# Redesigning an antibody against a 4Fe-4S Wbl-type domain-containing protein

The target is a 4Fe-4S Wbl-type domain-containing protein: MNQQQILDLYQWAPGICFRHPSKREVPTTHVETIRPAAGGIQDVRACKDCVVAMEEQRQEAAQRHGEPYSPGHLGSAEGGDTRR

The starting antibody Fv, numbered sequentially along each chain: VH: QVQLVQSGAEVKKPGASVKVSCKAFGYTFTIDPIHWVRQAPGQGLEWVGWIFPSTGSTNYAQKFQGRVTMTRDTSISTAYMELSRLRSDDTAVYYCAREADLGFALDIWGQGTMVTVSS VL: DIQMTQSPSSVSASVGDRVTIACRASESIRNDLNWYQQRPGKAPQLLIYAASRLQSGVPSRFSGSGSGTDFTLTINSLQPEDFATYYCQQSYDATLTFGGGTKLEIK

Structure prediction before any mutation:
Amino acid sequence: MNQQQILDLYQWAPGICFRHPSKREVPTTHVETIRPAAGGIQDVRACKDCVVAMEEQRQEAAQRHGEPYSPGHLGSAEGGDTRR
Amino acid sequence: QVQLVQSGAEVKKPGASVKVSCKAFGYTFTIDPIHWVRQAPGQGLEWVGWIFPSTGSTNYAQKFQGRVTMTRDTSISTAYMELSRLRSDDTAVYYCAREADLGFALDIWGQGTMVTVSS
Amino acid sequence: DIQMTQSPSSVSASVGDRVTIACRASESIRNDLNWYQQRPGKAPQLLIYAASRLQSGVPSRFSGSGSGTDFTLTINSLQPEDFATYYCQQSYDATLTFGGGTKLEIK
């Protein structure tokens, strides 16, 4: 899959990227839900650059282990369950 | 085939307003921010602000806060920039540009709209 | 606002020369630095994003380097179509800022 095809697997909305907290609102997608000790639910969002980087890193790890890789699951509960 | 097409040149008097349009072709006009950048004759590039077409959310350079309004009409894939209380030093070419998928760069630019402010 | 300083403001060179243009940020912008080419009477065109990544369709004689505050655009083996004005631009901050530009002229 090329980068454009990977980005098309996600839904994008304005937000703050977790890897770029000082940057302005940019297009982001949901990649994690966390429950801080202080209470509540926190949505972790990533920009397009970060999504491409994370997908590439996961693809490389799967390749090193001789395993197939399926992109598009960074923000899913099953994606969060993916072995590394 | 992706392009941004802007409205034609404008001549205005000081104190007037101008509204420039920017119509998008060849891609889905929703999430990628549209930026506005101006260039006075013989000068460099100056960022004016951006708009998210999907939400209408905007951010303006401090210099233009209170004089600029950016809007959009998603049904016709068009962004607008309105600049009010024009002065002679607002004479410039006004560009719209799309934010690229990567690097937060401006990958597609409109052809520019010359706005001339003179008495 | 993050100030972007380009040098030189102009440079004369011949076809086939190697040209280097510098850009300095007033504070660290990591690698959030883009380069644009503007030919006379035309809109700017993206050359390089993220300091060193070549935009699709841009010839490989263009390269970018640097991180933090000091960045460089290099043109190897200058071609006639490369005579233009070049701008750096930071995308690190909420407010985007451009360098003052470098005009590349034929000697």

Every structure and change in binding here comes from computation, not measurement.

## Step 1: light-chain S91Y

Light-chain S91 makes a backbone hydrogen bond to target K23. Does S91Y represent an improvement in binding?

No, the prediction is a large regression. The variant has no reliable pose to explain this, though a tyrosine ring may be too bulky here. The starting design remains the parent, on which the next replacement is made.

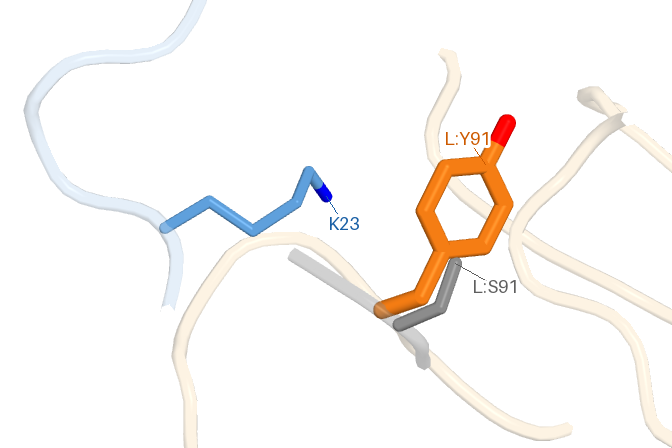
Light-chain S91Y laid onto the parent's pose near target K23, with the old side chain gray, the new one orange and the target blue. These views use one predicted model apiece and draw its polar contacts as dashes; the text counts only contacts that most of the models share.

## Step 2: heavy-chain E99A and D101W

Heavy-chain E99 forms a salt bridge with target R24, while heavy-chain D101 forms one with target K48 and rests against L7 and K48. Is E99A with D101W a gain or a loss?

Seemingly a large loss in predicted binding, with no trustworthy pose. Removing acidic partners from basic target residues is a plausible cause, but the replacements cannot be judged separately. Both are discarded.

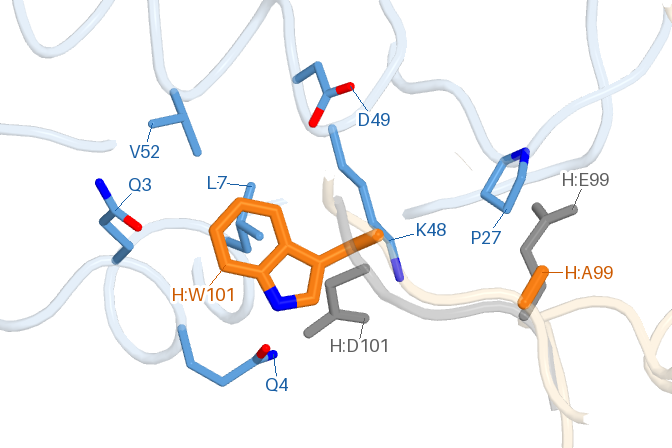
Heavy-chain E99A and D101W with target Q3, Q4, L7, P27, K48, D49 and V52.

## Step 3: heavy-chain G103E

The backbone of heavy-chain G103 hydrogen-bonds to target D49. Would the antibody bind better or worse after G103E?

Far worse, according to the prediction, so glycine stays. No dependable pose emerges. There may be little room for a side chain, and an acidic one could also repel target D49.

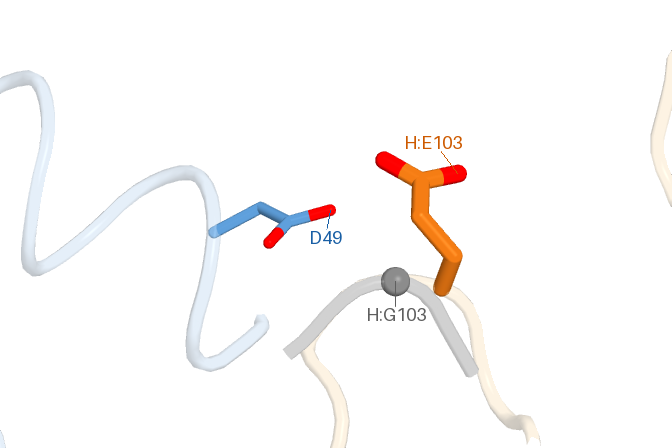
Heavy-chain G103E beside target D49.

## Step 4: heavy-chain P33M

Heavy-chain P33, in CDR-H1, lies against target P27. Would P33M disrupt binding?

No, it enhances predicted binding and enters the parent. Methionine touches target P14 and V26 as well as P27, suggesting that a long, flexible side chain suits this nonpolar patch. Elsewhere, heavy-chain T28 engages target D8 and heavy-chain I31 reaches target L7, while heavy-chain W50 leaves target R24.

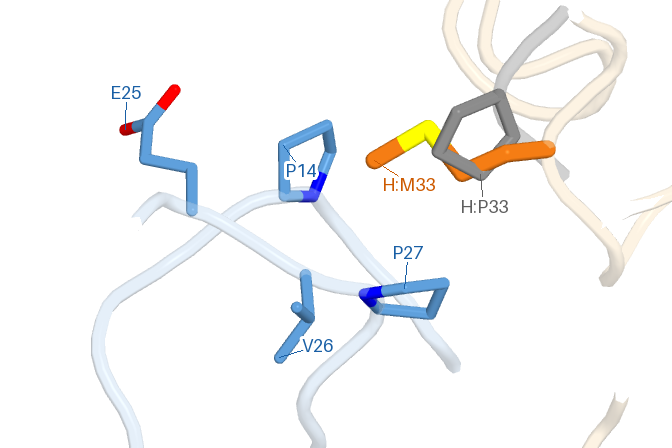
Heavy-chain P33M with target P14, E25, V26 and P27.

## Step 5: heavy-chain F104Q and light-chain S91Y

Heavy-chain F104 nestles against target K23, V26 and C47, and light-chain S91 now hydrogen-bonds to target K23 and R24. Would F104Q with S91Y make the antibody better?

Probably not; modelled binding looks far worse, and the parent stands. Glutamine retains only target V26, tyrosine keeps only a backbone bond to target R24, and light-chain Y92 loses its packing against target K23. Losing phenylalanine's broad nonpolar face may hurt, but S91Y was damaging alone and could explain the result.

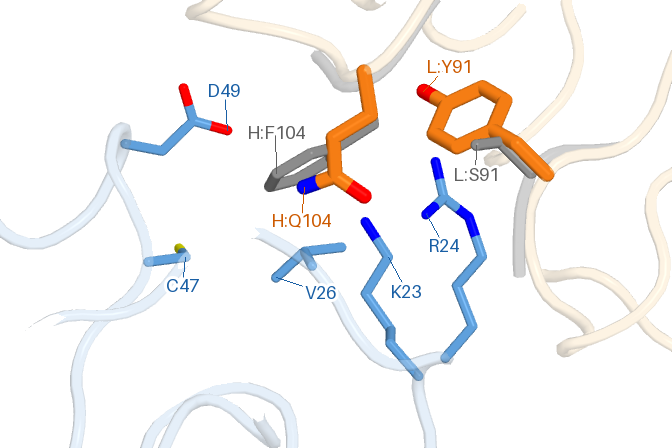
Heavy-chain F104Q and light-chain S91Y with target K23, R24, V26, C47 and D49.

## Step 6: heavy-chain S54G and light-chain Y92E

Heavy-chain S54 only grazes target W12. Light-chain Y92 lies against target S22 and K23, hydrogen-bonds to S22 and pairs backbones with R24. Does S54G with Y92E represent an improvement?

Yes, a predicted improvement, and both are carried forward. Glycine makes no lasting contact, while glutamate keeps the hydrogen bonds without the ring's packing. An acid may suit the basic target K23 and R24, but these contacts do not explain the gain, and neither replacement can claim it alone.

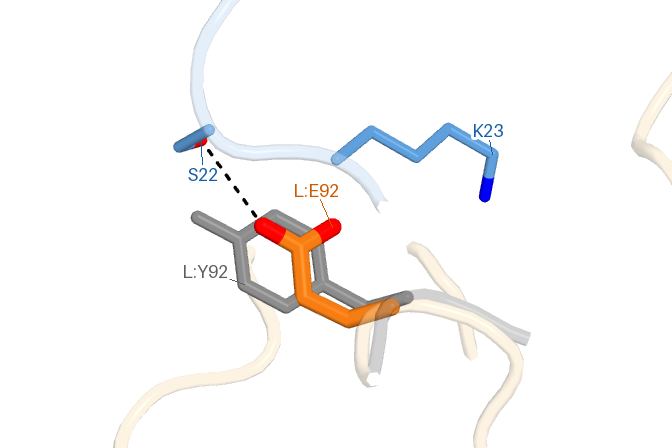
Light-chain Y92E with target S22 and K23.

## Step 7: heavy-chain T28N

Heavy-chain T28 hydrogen-bonds to target Q4 and D8, both helical residues, and leans on D8. Is T28N a gain or a loss for binding?

Seemingly neither; the prediction is a wash, and threonine stays. Asparagine keeps just the hydrogen bond to target D8, which suggests that a small polar partner for this acid is enough.

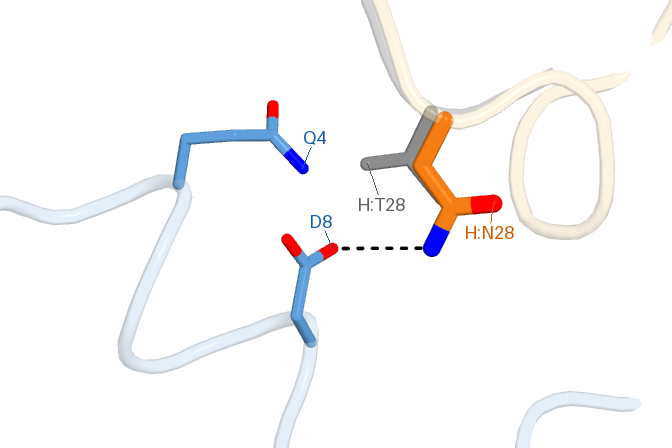
Heavy-chain T28N with target Q4 and D8.

## Step 8: heavy-chain D32S

Heavy-chain D32 forms a salt bridge with target K48. Would the antibody bind better or worse after D32S?

Better, as computed, so serine joins the parent. It hydrogen-bonds to target K48. Heavy-chain L102 gains target Q3 and V52, and heavy-chain G103 recovers its backbone bond to target D49, although light-chain S91 gives up bonds to target K23 and R24. Since heavy-chain D101 already pairs with the lysine, a smaller, neutral neighbor may let CDR-H3 settle more comfortably.

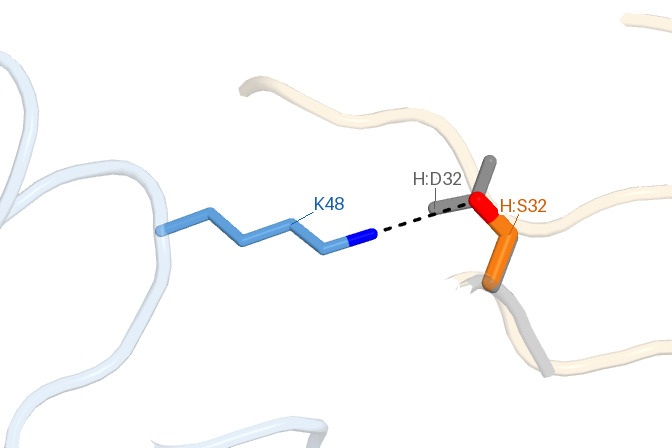
Heavy-chain D32S beside target K48.

## Step 9: heavy-chain H35D and light-chain A94E

Heavy-chain H35 and light-chain A94 each just brush target R24. Would H35D with A94E disrupt binding?

Yes, predicted binding is severely disrupted, and neither is kept. Aspartate finds no stable partner. Glutamate touches target R24 and bonds to the backbone of target E25, but sits near that residue's negative charge. Heavy-chain L102 and G103 lose their recent gains. Repulsion, an unpaired charge or both could be responsible.

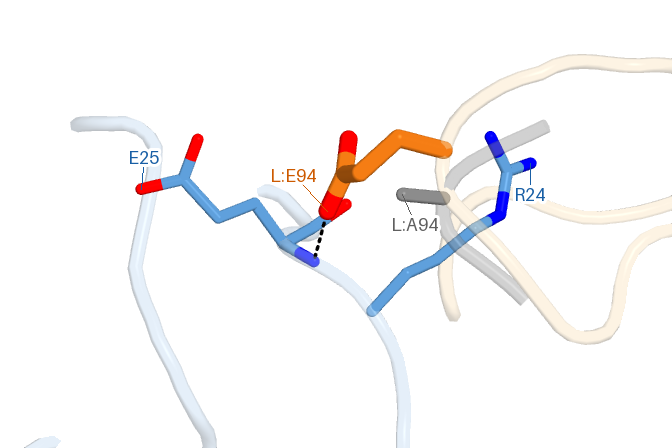
Light-chain A94E with target R24 and E25.

## Step 10: heavy-chain S32D and light-chain D93Q

Heavy-chain S32 hydrogen-bonds to target K48, and light-chain D93 scarcely reaches target R24. Would S32D with D93Q make the antibody better?

Probably not; it looks worse in the prediction, so the parent is unchanged. The salt bridge to target K48 returns, and glutamine remains peripheral. Step 8 points to the restored aspartate as the likely cause, though D93Q may contribute.

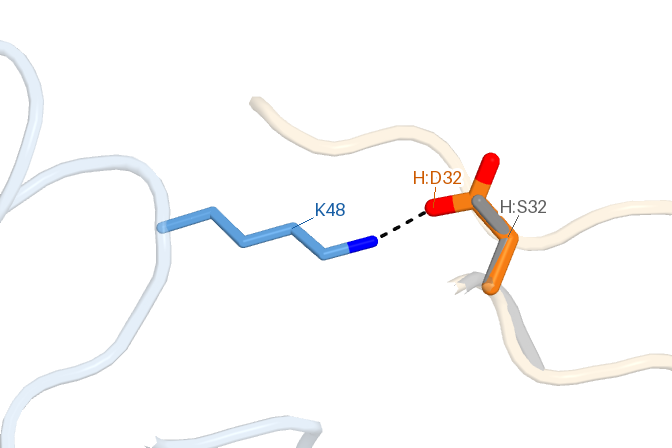
Heavy-chain S32D beside target K48.

## Step 11: heavy-chain T28L and G103Y

Heavy-chain T28 hydrogen-bonds to target Q4 and D8, and the heavy-chain G103 backbone to target D49. Does T28L with G103Y represent an improvement?

No, a large computed regression, and both are dropped. Leucine touches target Q4 and D8 without hydrogen bonds, and tyrosine holds no steady contact. Heavy-chain L102 loses target Q3 and V52, and light-chain S91 its backbone bond to target R24. Lost polar bonds and crowding in CDR-H3 are both plausible causes.

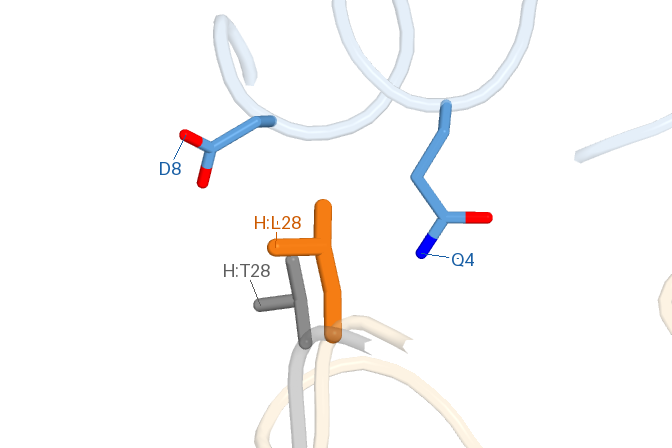
Heavy-chain T28L with target Q4 and D8.

## Step 12: heavy-chain D101K

Heavy-chain D101 sits against target L7 and K48, pairing with the latter's charge. Is D101K a gain or a loss?

Seemingly a large loss in modelled binding, so aspartate stays. The new lysine touches only target Q4, and neighboring contacts rearrange, with heavy-chain I31 leaving target L7. Reversing the charge probably turns attraction to target K48 into repulsion.

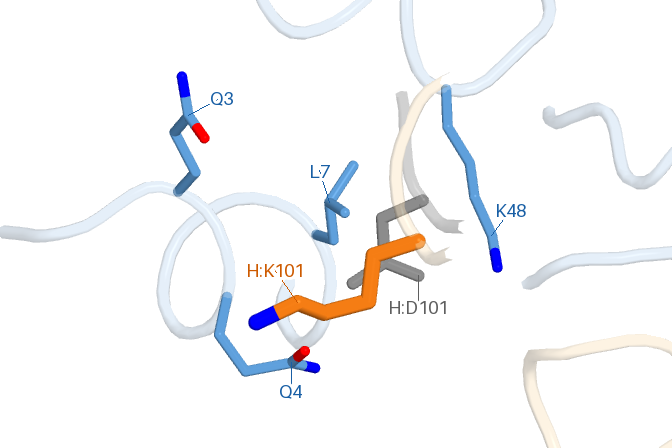
Heavy-chain D101K with target Q3, Q4, L7 and K48.

## Step 13: heavy-chain M33V

Heavy-chain M33 covers target P14, V26 and P27. Would the antibody bind better or worse after M33V?

Much worse, the prediction suggests, and methionine is retained. The pose shifts, leaving valine just skimming target R24. Heavy-chain T28 loses target Q4 and D8, though heavy-chain W50 and L102 find other contacts. Being nonpolar is apparently insufficient: short, branched valine probably cannot span the patch.

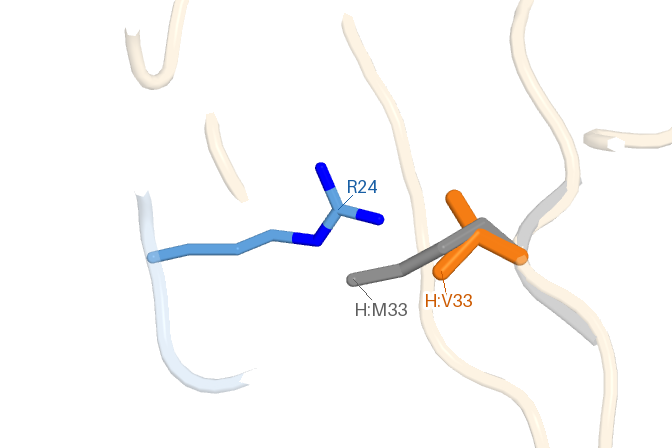
Heavy-chain M33V near target R24, with the parent laid onto the variant's pose.

## Step 14: heavy-chain G103N

Heavy-chain G103 holds target D49 through its backbone. Would the uncharged replacement G103N disrupt binding?

Yes, binding is expected to weaken, so the parent stands. Asparagine makes no persistent contact. Heavy-chain L102 and light-chain S91 gain contacts, but light-chain E92 loses the salt bridge to target K23 that it makes in this parent. Variants with acidic, aromatic and neutral polar residues here all fare worse, suggesting a need for glycine's size or backbone freedom.

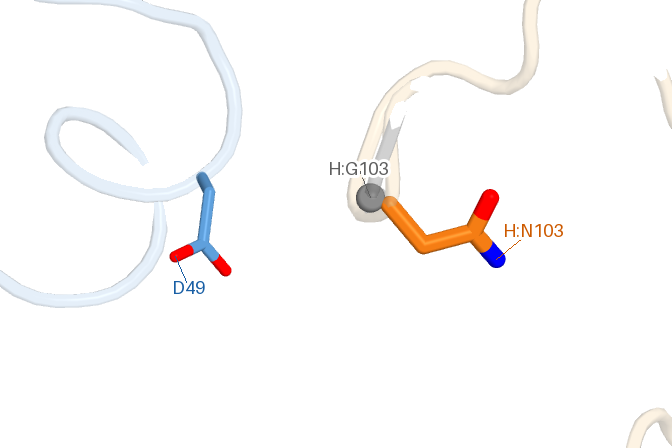
Heavy-chain G103N beside target D49.

## Step 15: heavy-chain M33P and light-chain E92Y

Heavy-chain M33 spans target P14, V26 and P27. Light-chain E92 hydrogen-bonds to target S22 and R24 and forms a salt bridge with K23. Would M33P with E92Y make the antibody better?

Probably not; predicted binding looks worse, and neither is adopted. Proline reaches only target P27. Tyrosine lies against target S22 and K23 and keeps the hydrogen bonding, but lacks the salt bridge. Step 4 implicates the proline, while the tyrosine's share is unresolved.

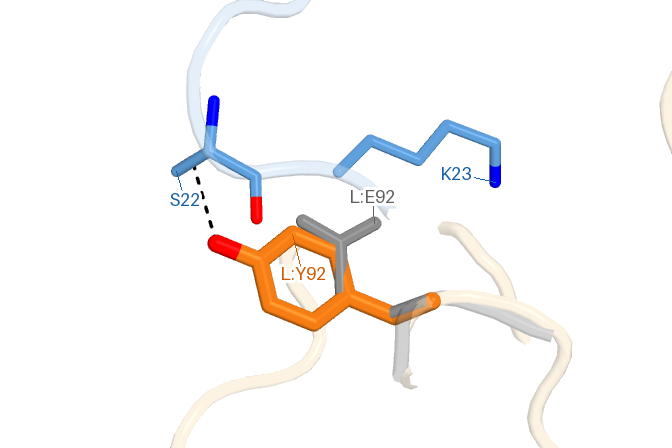
Light-chain E92Y with target S22 and K23.

## What this target wants from a binder

The best design carries heavy-chain D32S, P33M and S54G with light-chain Y92E, and is predicted to bind far better than the start: VH: QVQLVQSGAEVKKPGASVKVSCKAFGYTFTISMIHWVRQAPGQGLEWVGWIFPGTGSTNYAQKFQGRVTMTRDTSISTAYMELSRLRSDDTAVYYCAREADLGFALDIWGQGTMVTVSS VL: DIQMTQSPSSVSASVGDRVTIACRASESIRNDLNWYQQRPGKAPQLLIYAASRLQSGVPSRFSGSGSGTDFTLTINSLQPEDFATYYCQQSEDATLTFGGGTKLEIK

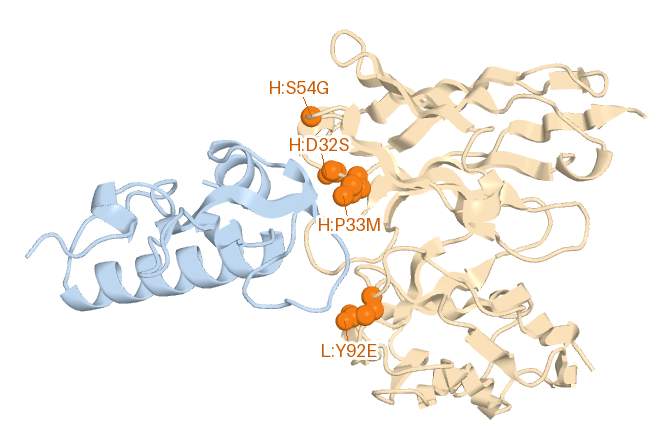
The final complex, with the target pale blue, the antibody pale orange and side chains that differ from the start as orange spheres.

On the heavy chain, the predictions favor a long nonpolar side chain at 33 for target P14, V26 and P27, and glycine at 103 beside target D49. Around target K48, they favor an acid at heavy-chain 101 and neutral serine at 32. Threonine or asparagine serves at heavy-chain 28, facing target D8.

Other preferences rest on paired replacements and are less certain: acidic heavy-chain E99 for target R24, aromatic heavy-chain F104 for target K23, V26 and C47, and acidic light-chain E92 for target K23, alongside heavy-chain G54. Heavy-chain I31, F52 and L102 supply nonpolar packing, and light-chain D32 pairs with target K23, though alternatives are untested.

The predictions disfavor tyrosine in place of the small light-chain S91 and, on the heavy chain, a short residue at 33, a positive charge at 101 or added bulk at 103. They also caution against adding acids merely because the target has basic residues nearby, as with heavy-chain H35D plus light-chain A94E, since target R24 has the acidic E25 right beside it.